The target was a VanZ-like domain-containing protein from Rhodoferax. Its binding site was a mostly helical, largely hydrophobic surface, edged by loops and dotted with serine and threonine hydroxyls.

Target sequence: MATSLFWKTSFWALVLTTLWLSLVPSEQVPSAFHFWDKAQHALGFTGLTFLGLMAYPGRLPRVMLGLALFGAGIEVVQGLTGWRQGDWQDWIADCAGLVIGYSVWRIGRLLVRNLT

Starting minibinder, 94 residues: SELRLFQLKILEKFIEEMIKQIKIMIKLLTAILKDMIENGDLSSPMTQGAIAYITLLIQILTQMLPQLKQLEKMVKKEKKAAKKKVRRERAARQ

Predicted starting complex, target first:
Amino acid sequence: MATSLFWKTSFWALVLTTLWLSLVPSEQVPSAFHFWDKAQHALGFTGLTFLGLMAYPGRLPRVMLGLALFGAGIEVVQGLTGWRQGDWQDWIADCAGLVIGYSVWRIGRLLVRNLT
Amino acid sequence: SELRLFQLKILEKFIEEMIKQIKIMIKLLTAILKDMIENGDLSSPMTQGAIAYITLLIQILTQMLPQLKQLEKMVKKEKKAAKKKVRRERAARQ
């Protein structure tokens, strides 16, 4: 199941990257990740959602719920650090990313179905 | 102070687990890369692309480790200070 392993490793690598970027102080974040704050959340969660749905086909509600909770958990963990600030509006951006990622995944599924 | 100590204990464990999972992922990806190089069709563009992608993932994950280890050290230091503060506060109440 090489294809399944590809999607799962990609998904979990992105989960770990997201956690890393959320936890390190802002000045230690590589310059490639320094752009508009809400766009970071939306783009990251677009990728997480797409990869999650590819990694775990047939588990749509679990993936969506788990990622929504993951986004909320990031804000809680940031509050624990004392050097990063949790912001519920960042969670709204995460949810926008969830919606966008689902749409990309669904369009991809429809295109494959129409070709077969 | 007791709340902060509790928060720091949770954060320390979270960072430790994160580091552990990154190391496990690096080991897994390294094994996959080795298998592709030894047993794959190296002339195939698909195999070449997969090798480049896995190599990039390993590089990204490896770059995370020094920063997270430094963060773990800082959290352990703050936890140790918080434990001393709690101990002093309890002694003062007696």

The binder used two helices. Helix 1 stretched from the target's Leu80 and Thr81, past Leu19 and Leu16, to Thr9 and Leu5. Helix 2 ran back from the target's Phe6, over Trp20, to Trp83. All structures and binding outcomes here were computed, not measured. Each design was made from, and compared with, the best so far, which I call the incumbent.

Gln21Leu, Met25Leu and Asp35Glu together were expected to leave binding about as it was. On helix 1, Leu25 kept methionine's contacts with the target's Thr9 and Trp12 and added Ala13, a conservative hydrophobic exchange. Position 21 only grazed the target's Leu16 either way, and neither acid at 35 made a lasting contact. The starting design remained the incumbent.

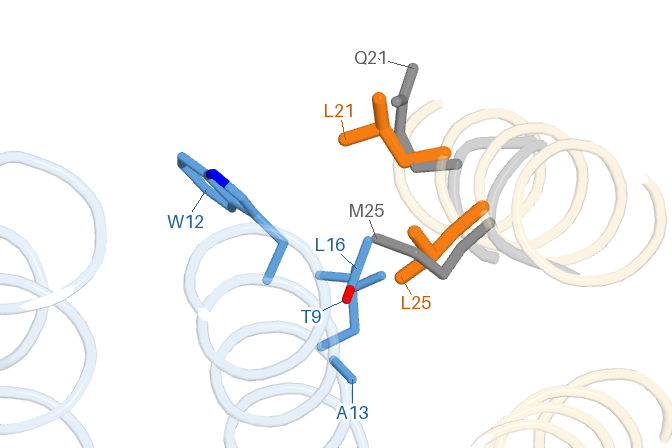
Met25Leu and Gln21Leu, with old side chains in gray, new ones in orange, and the target's Thr9, Trp12, Ala13 and Leu16 in blue. The close-ups each come from a single predicted structure, whose polar contacts are dashed; the text goes by what most predictions agree on, which may be fewer bonds.

In this binder, Arg4Thr, Met64Thr and Gln67Asp reduced predicted binding. Arg4 had hydrogen-bonded to the target's backbone at Leu80 and Thr81. On helix 2, Met64 and Gln67 had both lain against the target's Trp20, with Gln67 hydrogen-bonding to it and to the backbone of Gln28. The variant had no reliable placement. Shorter side chains may have fallen short of those polar partners, but no single mutation could be blamed.

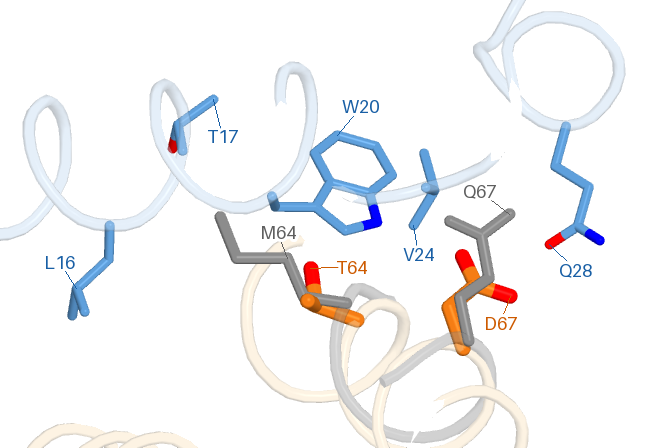
Met64Thr and Gln67Asp laid onto the incumbent's pose, near the target's Thr17, Trp20 and Gln28.

Think of the next design, Met18Arg with Gln21Ile and Tyr53Ser, as a predicted downgrade. Met18, midway along helix 1, had rested on the target's Leu19 and Trp20, while Tyr53 on helix 2 had met the target's Phe6 and hydrogen-bonded to Ser10. The new complex was uncertain, but putting a charge in a greasy patch and removing an aromatic ring were both plausible costs.

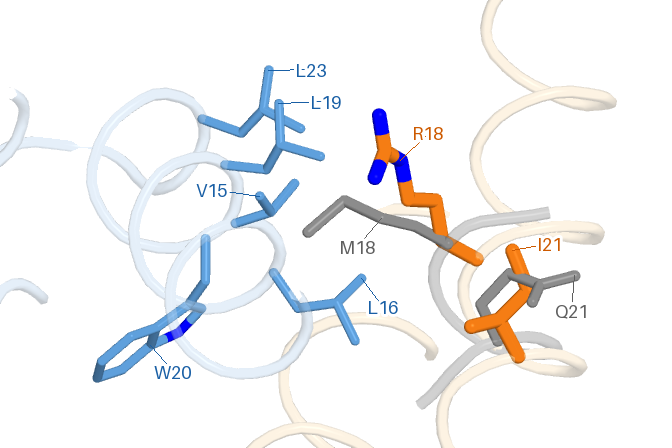
Met18Arg and Gln21Ile superimposed on the incumbent's pose, beside the target's Leu16, Leu19 and Trp20.

In silico, Tyr53Met alone lowered affinity for the target. Methionine retained hydrophobic character but had neither a ring for the target's Phe6 nor a hydroxyl for Ser10. With no trustworthy structure to inspect, I could only infer that hydrophobicity by itself was insufficient here.

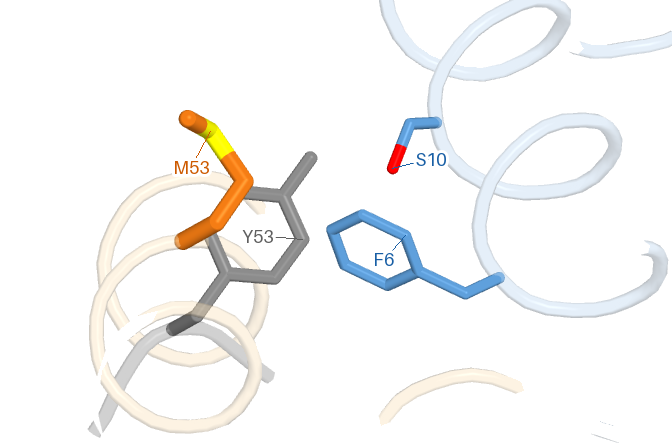
Tyr53Met beside the target's Phe6 and Ser10.

Leu11Trp was expected to weaken binding. Leu11, early in helix 1, had sat against the target's Thr81. The much larger indole may not have fitted that space, although the variant could not be positioned well enough to show a clash.

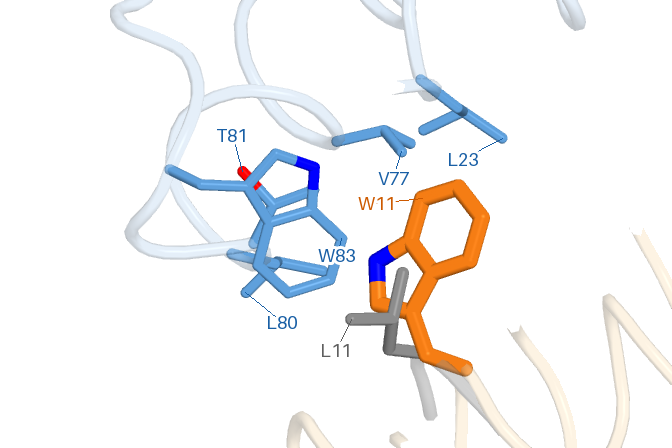
Leu11Trp laid onto the incumbent's pose, among the target's Leu80, Thr81 and Trp83.

In this binder, Leu61Pro reduced computed binding. Leu61 had touched the target's Leu16 from within helix 2, and the proline's contacts were unresolved. Proline lacks the backbone NH that a helix needs for hydrogen bonding, so the damage probably extended beyond the lost side chain.

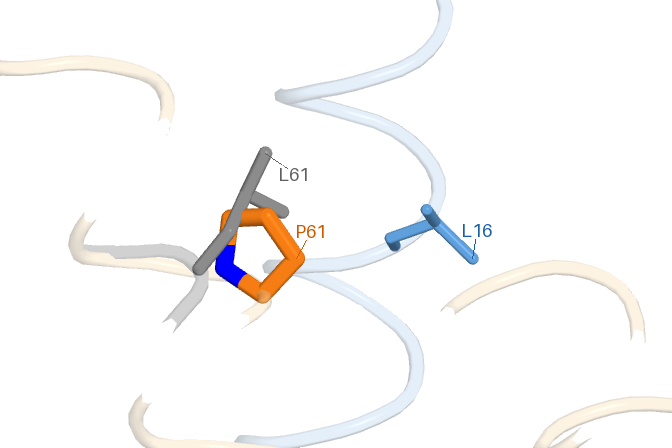
Leu61Pro next to the target's Leu16.

Phe14Trp, Met18Ile and Gln67Asn amounted to a modelled downgrade. Phe14 on helix 1 had nestled among the target's Leu19, Leu23 and Val77, with the binder's Met18 and Gln67 around the target's Trp20. Each mutation preserved chemical class while altering size, branching or reach. No dependable complex emerged, but the result suggested that shape mattered at one or more of these positions.

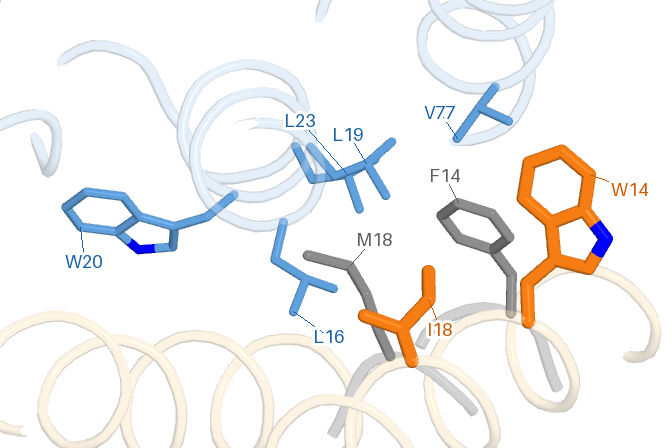
Met18Ile and Phe14Trp overlaid on the incumbent's pose, with the target's Leu19, Trp20, Leu23 and Val77.

In silico, Ile32Gln raised affinity for the target. Ile32, late in helix 1, had leaned on the target's Leu5, whereas glutamine just brushed Thr9. Those contacts did not really explain the gain, though an amide may have suited an interface edge near a hydroxyl. This design became the incumbent, and Gln32 was carried forward.

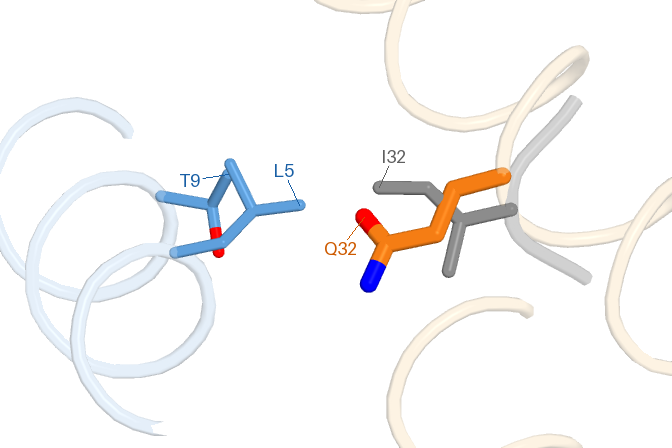
Ile32Gln with the target's Leu5 and Thr9.

Met18Val was expected to weaken binding greatly. In the new incumbent, Met18 had reached the target's Leu19 and Leu23. Valine is shorter, branched at the beta carbon and less comfortable in a helix, so it may have withdrawn packing on which this particular design depended. Its own contacts could not be established.

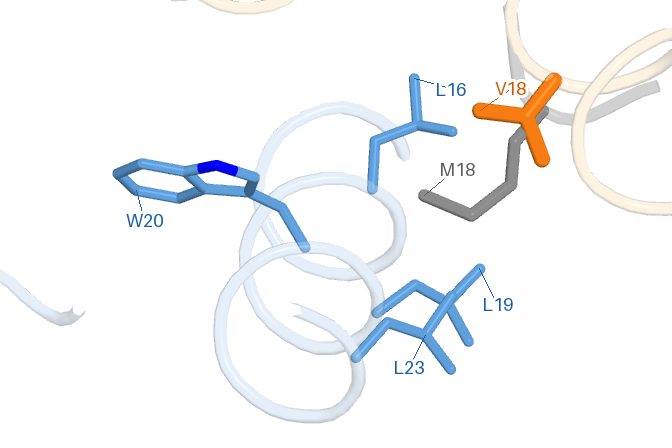
Met18Val laid onto the incumbent's pose, facing the target's Leu19, Trp20 and Leu23.

In this binder, Phe14Ile, Leu61Trp and Met64Leu sharply reduced predicted binding. Phe14 had covered the target's Leu19, Leu23 and Val77, and both helix 2 residues had contacted the target's Leu16. The replacements were all hydrophobic, yet gave no convincing bound arrangement. Removing bulk from one helix while adding it to the other may have kept them from seating together.

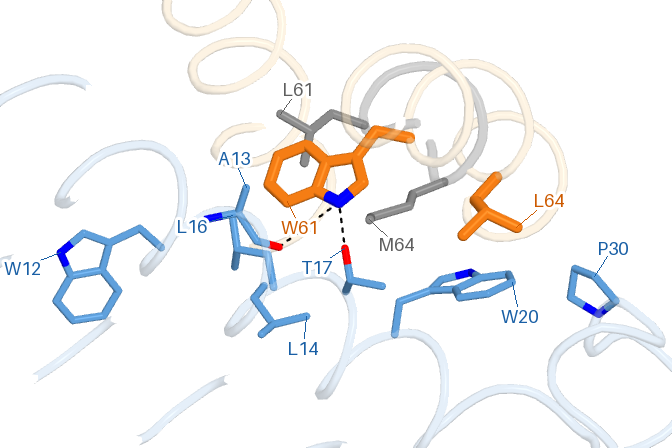
Leu61Trp and Met64Leu near the target's Ala13, Leu16, Thr17 and Trp20.

Think of Met64Ser, Gln67Val and Leu68Arg as a large predicted downgrade. Each original residue had packed against the target's Trp20. Valine could not reproduce glutamine's side-chain hydrogen bond, and serine and arginine brought polarity where hydrophobic groups had been. Any of these could have contributed, and the structure was too uncertain to separate them.

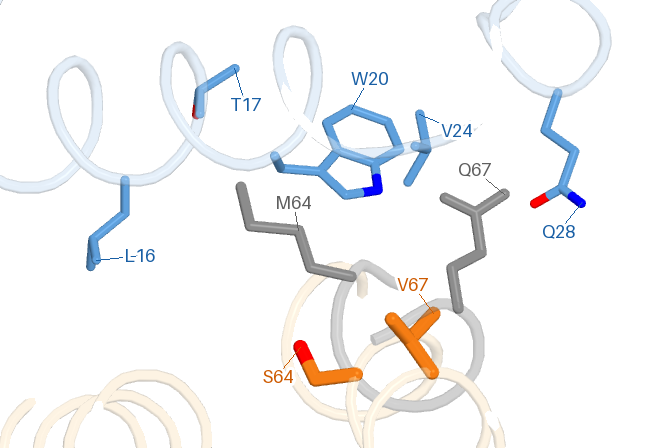
Gln67Val and Met64Ser superimposed on the incumbent's pose, by the target's Thr17, Trp20 and Gln28.

In silico, Met18Phe, Leu68Trp and Leu71Val lowered affinity substantially. Met18 and Leu71 had shared the target's Leu23, with Leu71 also reaching its Trp83, and Leu68 had bordered its Trp20. Where the variant sat was unclear. The new rings may have crowded the centre of the site, or valine may have left a gap beside it.

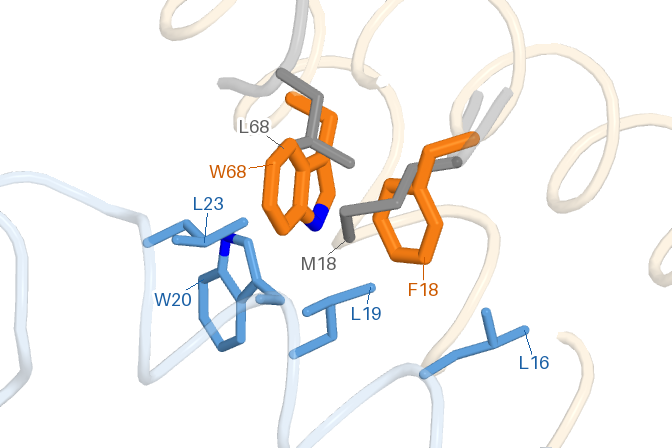
Met18Phe and Leu68Trp with the target's Leu16, Leu19, Trp20 and Leu23.

Met64Ala was expected to improve binding greatly. Methionine had spread over the target's Leu16, Thr17 and Trp20, and alanine touched only Trp20. Its neighbours gained, however: the binder's Ile60, Leu61 and Gln63 now met the target's Thr17, Ala13 and Trp20, respectively. My reading was that methionine had propped helix 2 away, and that a small, helix-friendly residue let it settle. Ala64 joined Gln32 in the incumbent.

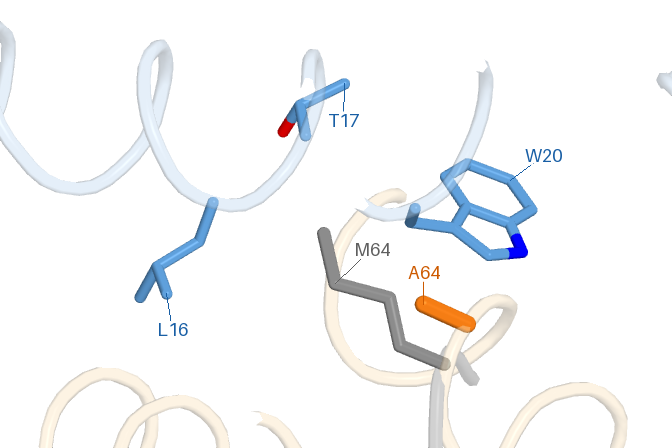
Met64Ala opposite the target's Leu16, Thr17 and Trp20.

In this binder, Met18Ile, Leu61Ile and Gln67Val cut modelled binding severely. Met18 had contacted the target's Leu19 and Leu23, Leu61 its Ala13, and Gln67 had hydrogen-bonded to its Trp20 and Gln28 backbone. No reliable geometry came back. Losing the amide was one likely cost, and the added beta branching may also have destabilised the helices.

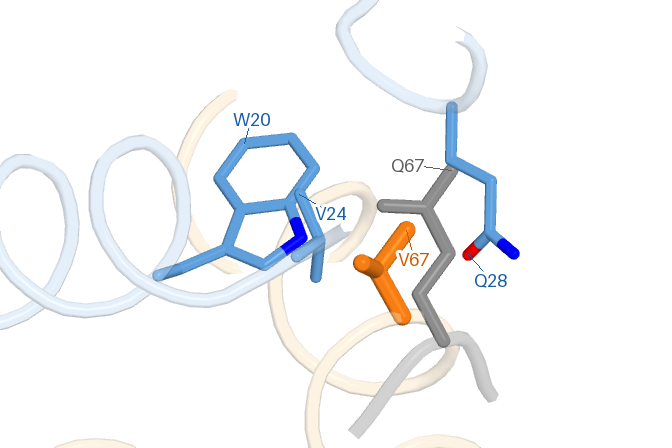
Gln67Val laid onto the incumbent's pose, near the target's Trp20, Val24 and Gln28.

Tyr53Arg came out as a major downgrade to computed binding. Tyrosine had lain against the target's Phe6 and Ser10 while hydrogen-bonding to the serine. Arginine can donate hydrogen bonds too, but a flexible, charged chain was probably a poor substitute for an aromatic ring beside Phe6. The variant's placement was too doubtful to confirm this.

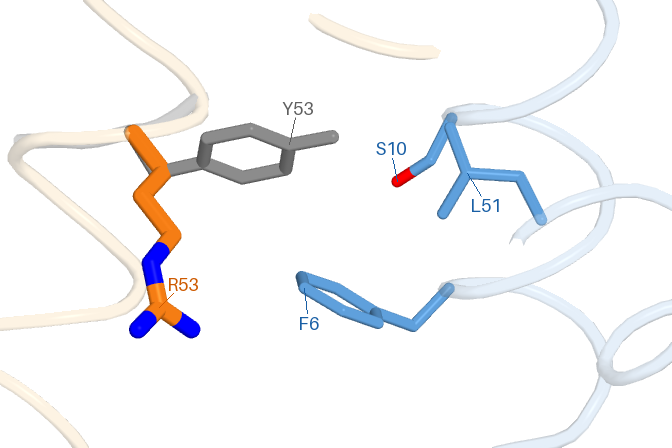
Tyr53Arg overlaid on the incumbent's pose, with the target's Phe6, Ser10 and Leu51.

In silico, Gln7Lys, Tyr53Trp and Gln63Ile together raised affinity. Lys7 stayed on the target's Leu80, Ile63 stayed on its Trp20, and Trp53 preserved both the packing on its Phe6 and Ser10 and the hydrogen bond to that serine. The binder's Ala50 and Leu57 picked up the target's Phe6 and Ser10, respectively, while Arg4 lost its bond to the target's Leu80 backbone. Indole offers a ring and a donor, as tyrosine does, and isoleucine offers Trp20 a more hydrophobic neighbour, but no mutation was tested alone. All three passed into the incumbent.

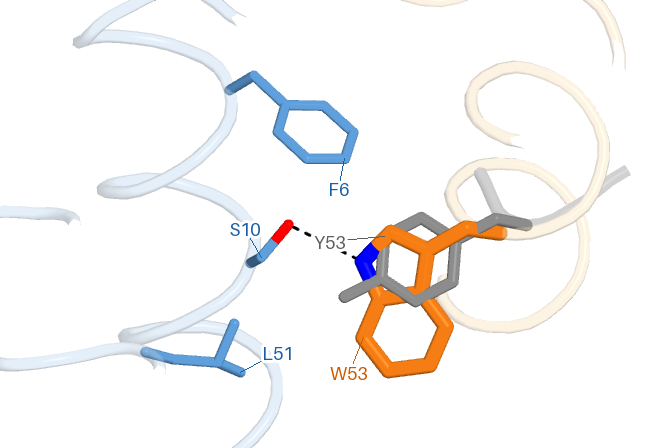
Tyr53Trp beside the target's Phe6, Ser10 and Leu51.

Arg4Lys, Met18Val and Leu42Pro were expected to leave binding roughly unchanged. Lys4 gave up arginine's hydrogen bond to the target's Thr81 backbone, and Val18 kept the target's Leu19 but lost Trp20 and Leu23. Position 42, in a loop, had no steady contact before or after. Meanwhile, the binder's Gln32 and Leu68 gained packing on the target's Thr9 and Leu23, respectively. Met18Val had been very costly earlier, so either the improved interface or its companion mutations presumably compensated. The incumbent stayed.

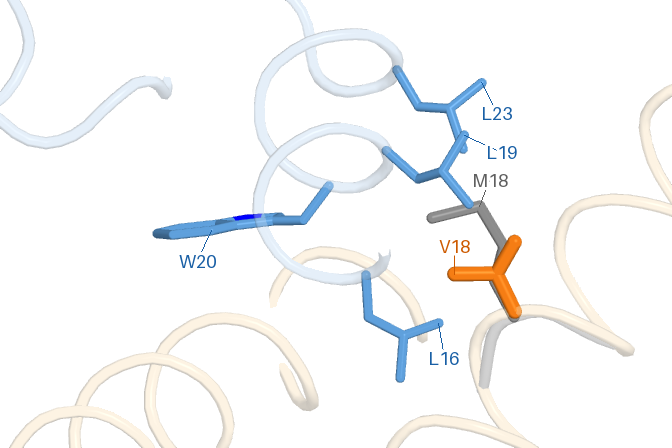
Met18Val facing the target's Leu16, Leu19, Trp20 and Leu23.

The best design overall carried Gln7Lys, Ile32Gln, Tyr53Trp, Gln63Ile and Met64Ala, and was predicted to bind far better than the start.

Final sequence: SELRLFKLKILEKFIEEMIKQIKIMIKLLTAQLKDMIENGDLSSPMTQGAIAWITLLIQILTIALPQLKQLEKMVKKEKKAAKKKVRRERAARQ

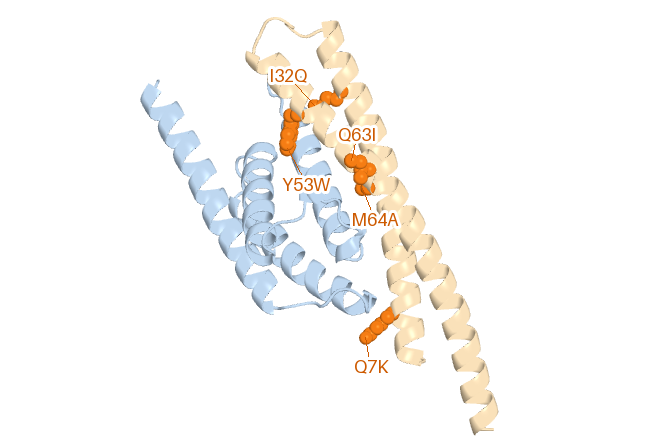
The final complex, with the target in pale blue, the binder in pale orange and the side chains that differ from the start as orange spheres.

The predictions favored a close, mostly hydrophobic fit around the target's Trp20. On helix 2, that meant a small alanine at 64, surrounded by aliphatic residues at 60, 61, 63 and 68, with Gln67 supplying hydrogen bonds and Leu71 and Met74 covering the target's Trp83. The evidence for Ala64 was direct, whereas Gln67 was only ever changed alongside other residues. Binder position 53 did best with an aromatic side chain able both to meet the target's Phe6 and to hydrogen-bond to its Ser10.

On helix 1, the predictions favored keeping Leu11, Phe14 and Met18 along the hydrophobic surface running from the target's Thr81 to Leu19, with a polar Gln32 at the edge near the target's Thr9. Methionine was the safer choice at 18, since tolerance of valine depended on the rest of the sequence. The clearest things to avoid were tryptophan at 11, methionine or arginine at 53, proline within helix 2 and methionine's bulk at 64. The combined mutations also argued, less directly, against placing charges or extra rings around the target's Trp20, or giving up the long amide at binder position 67.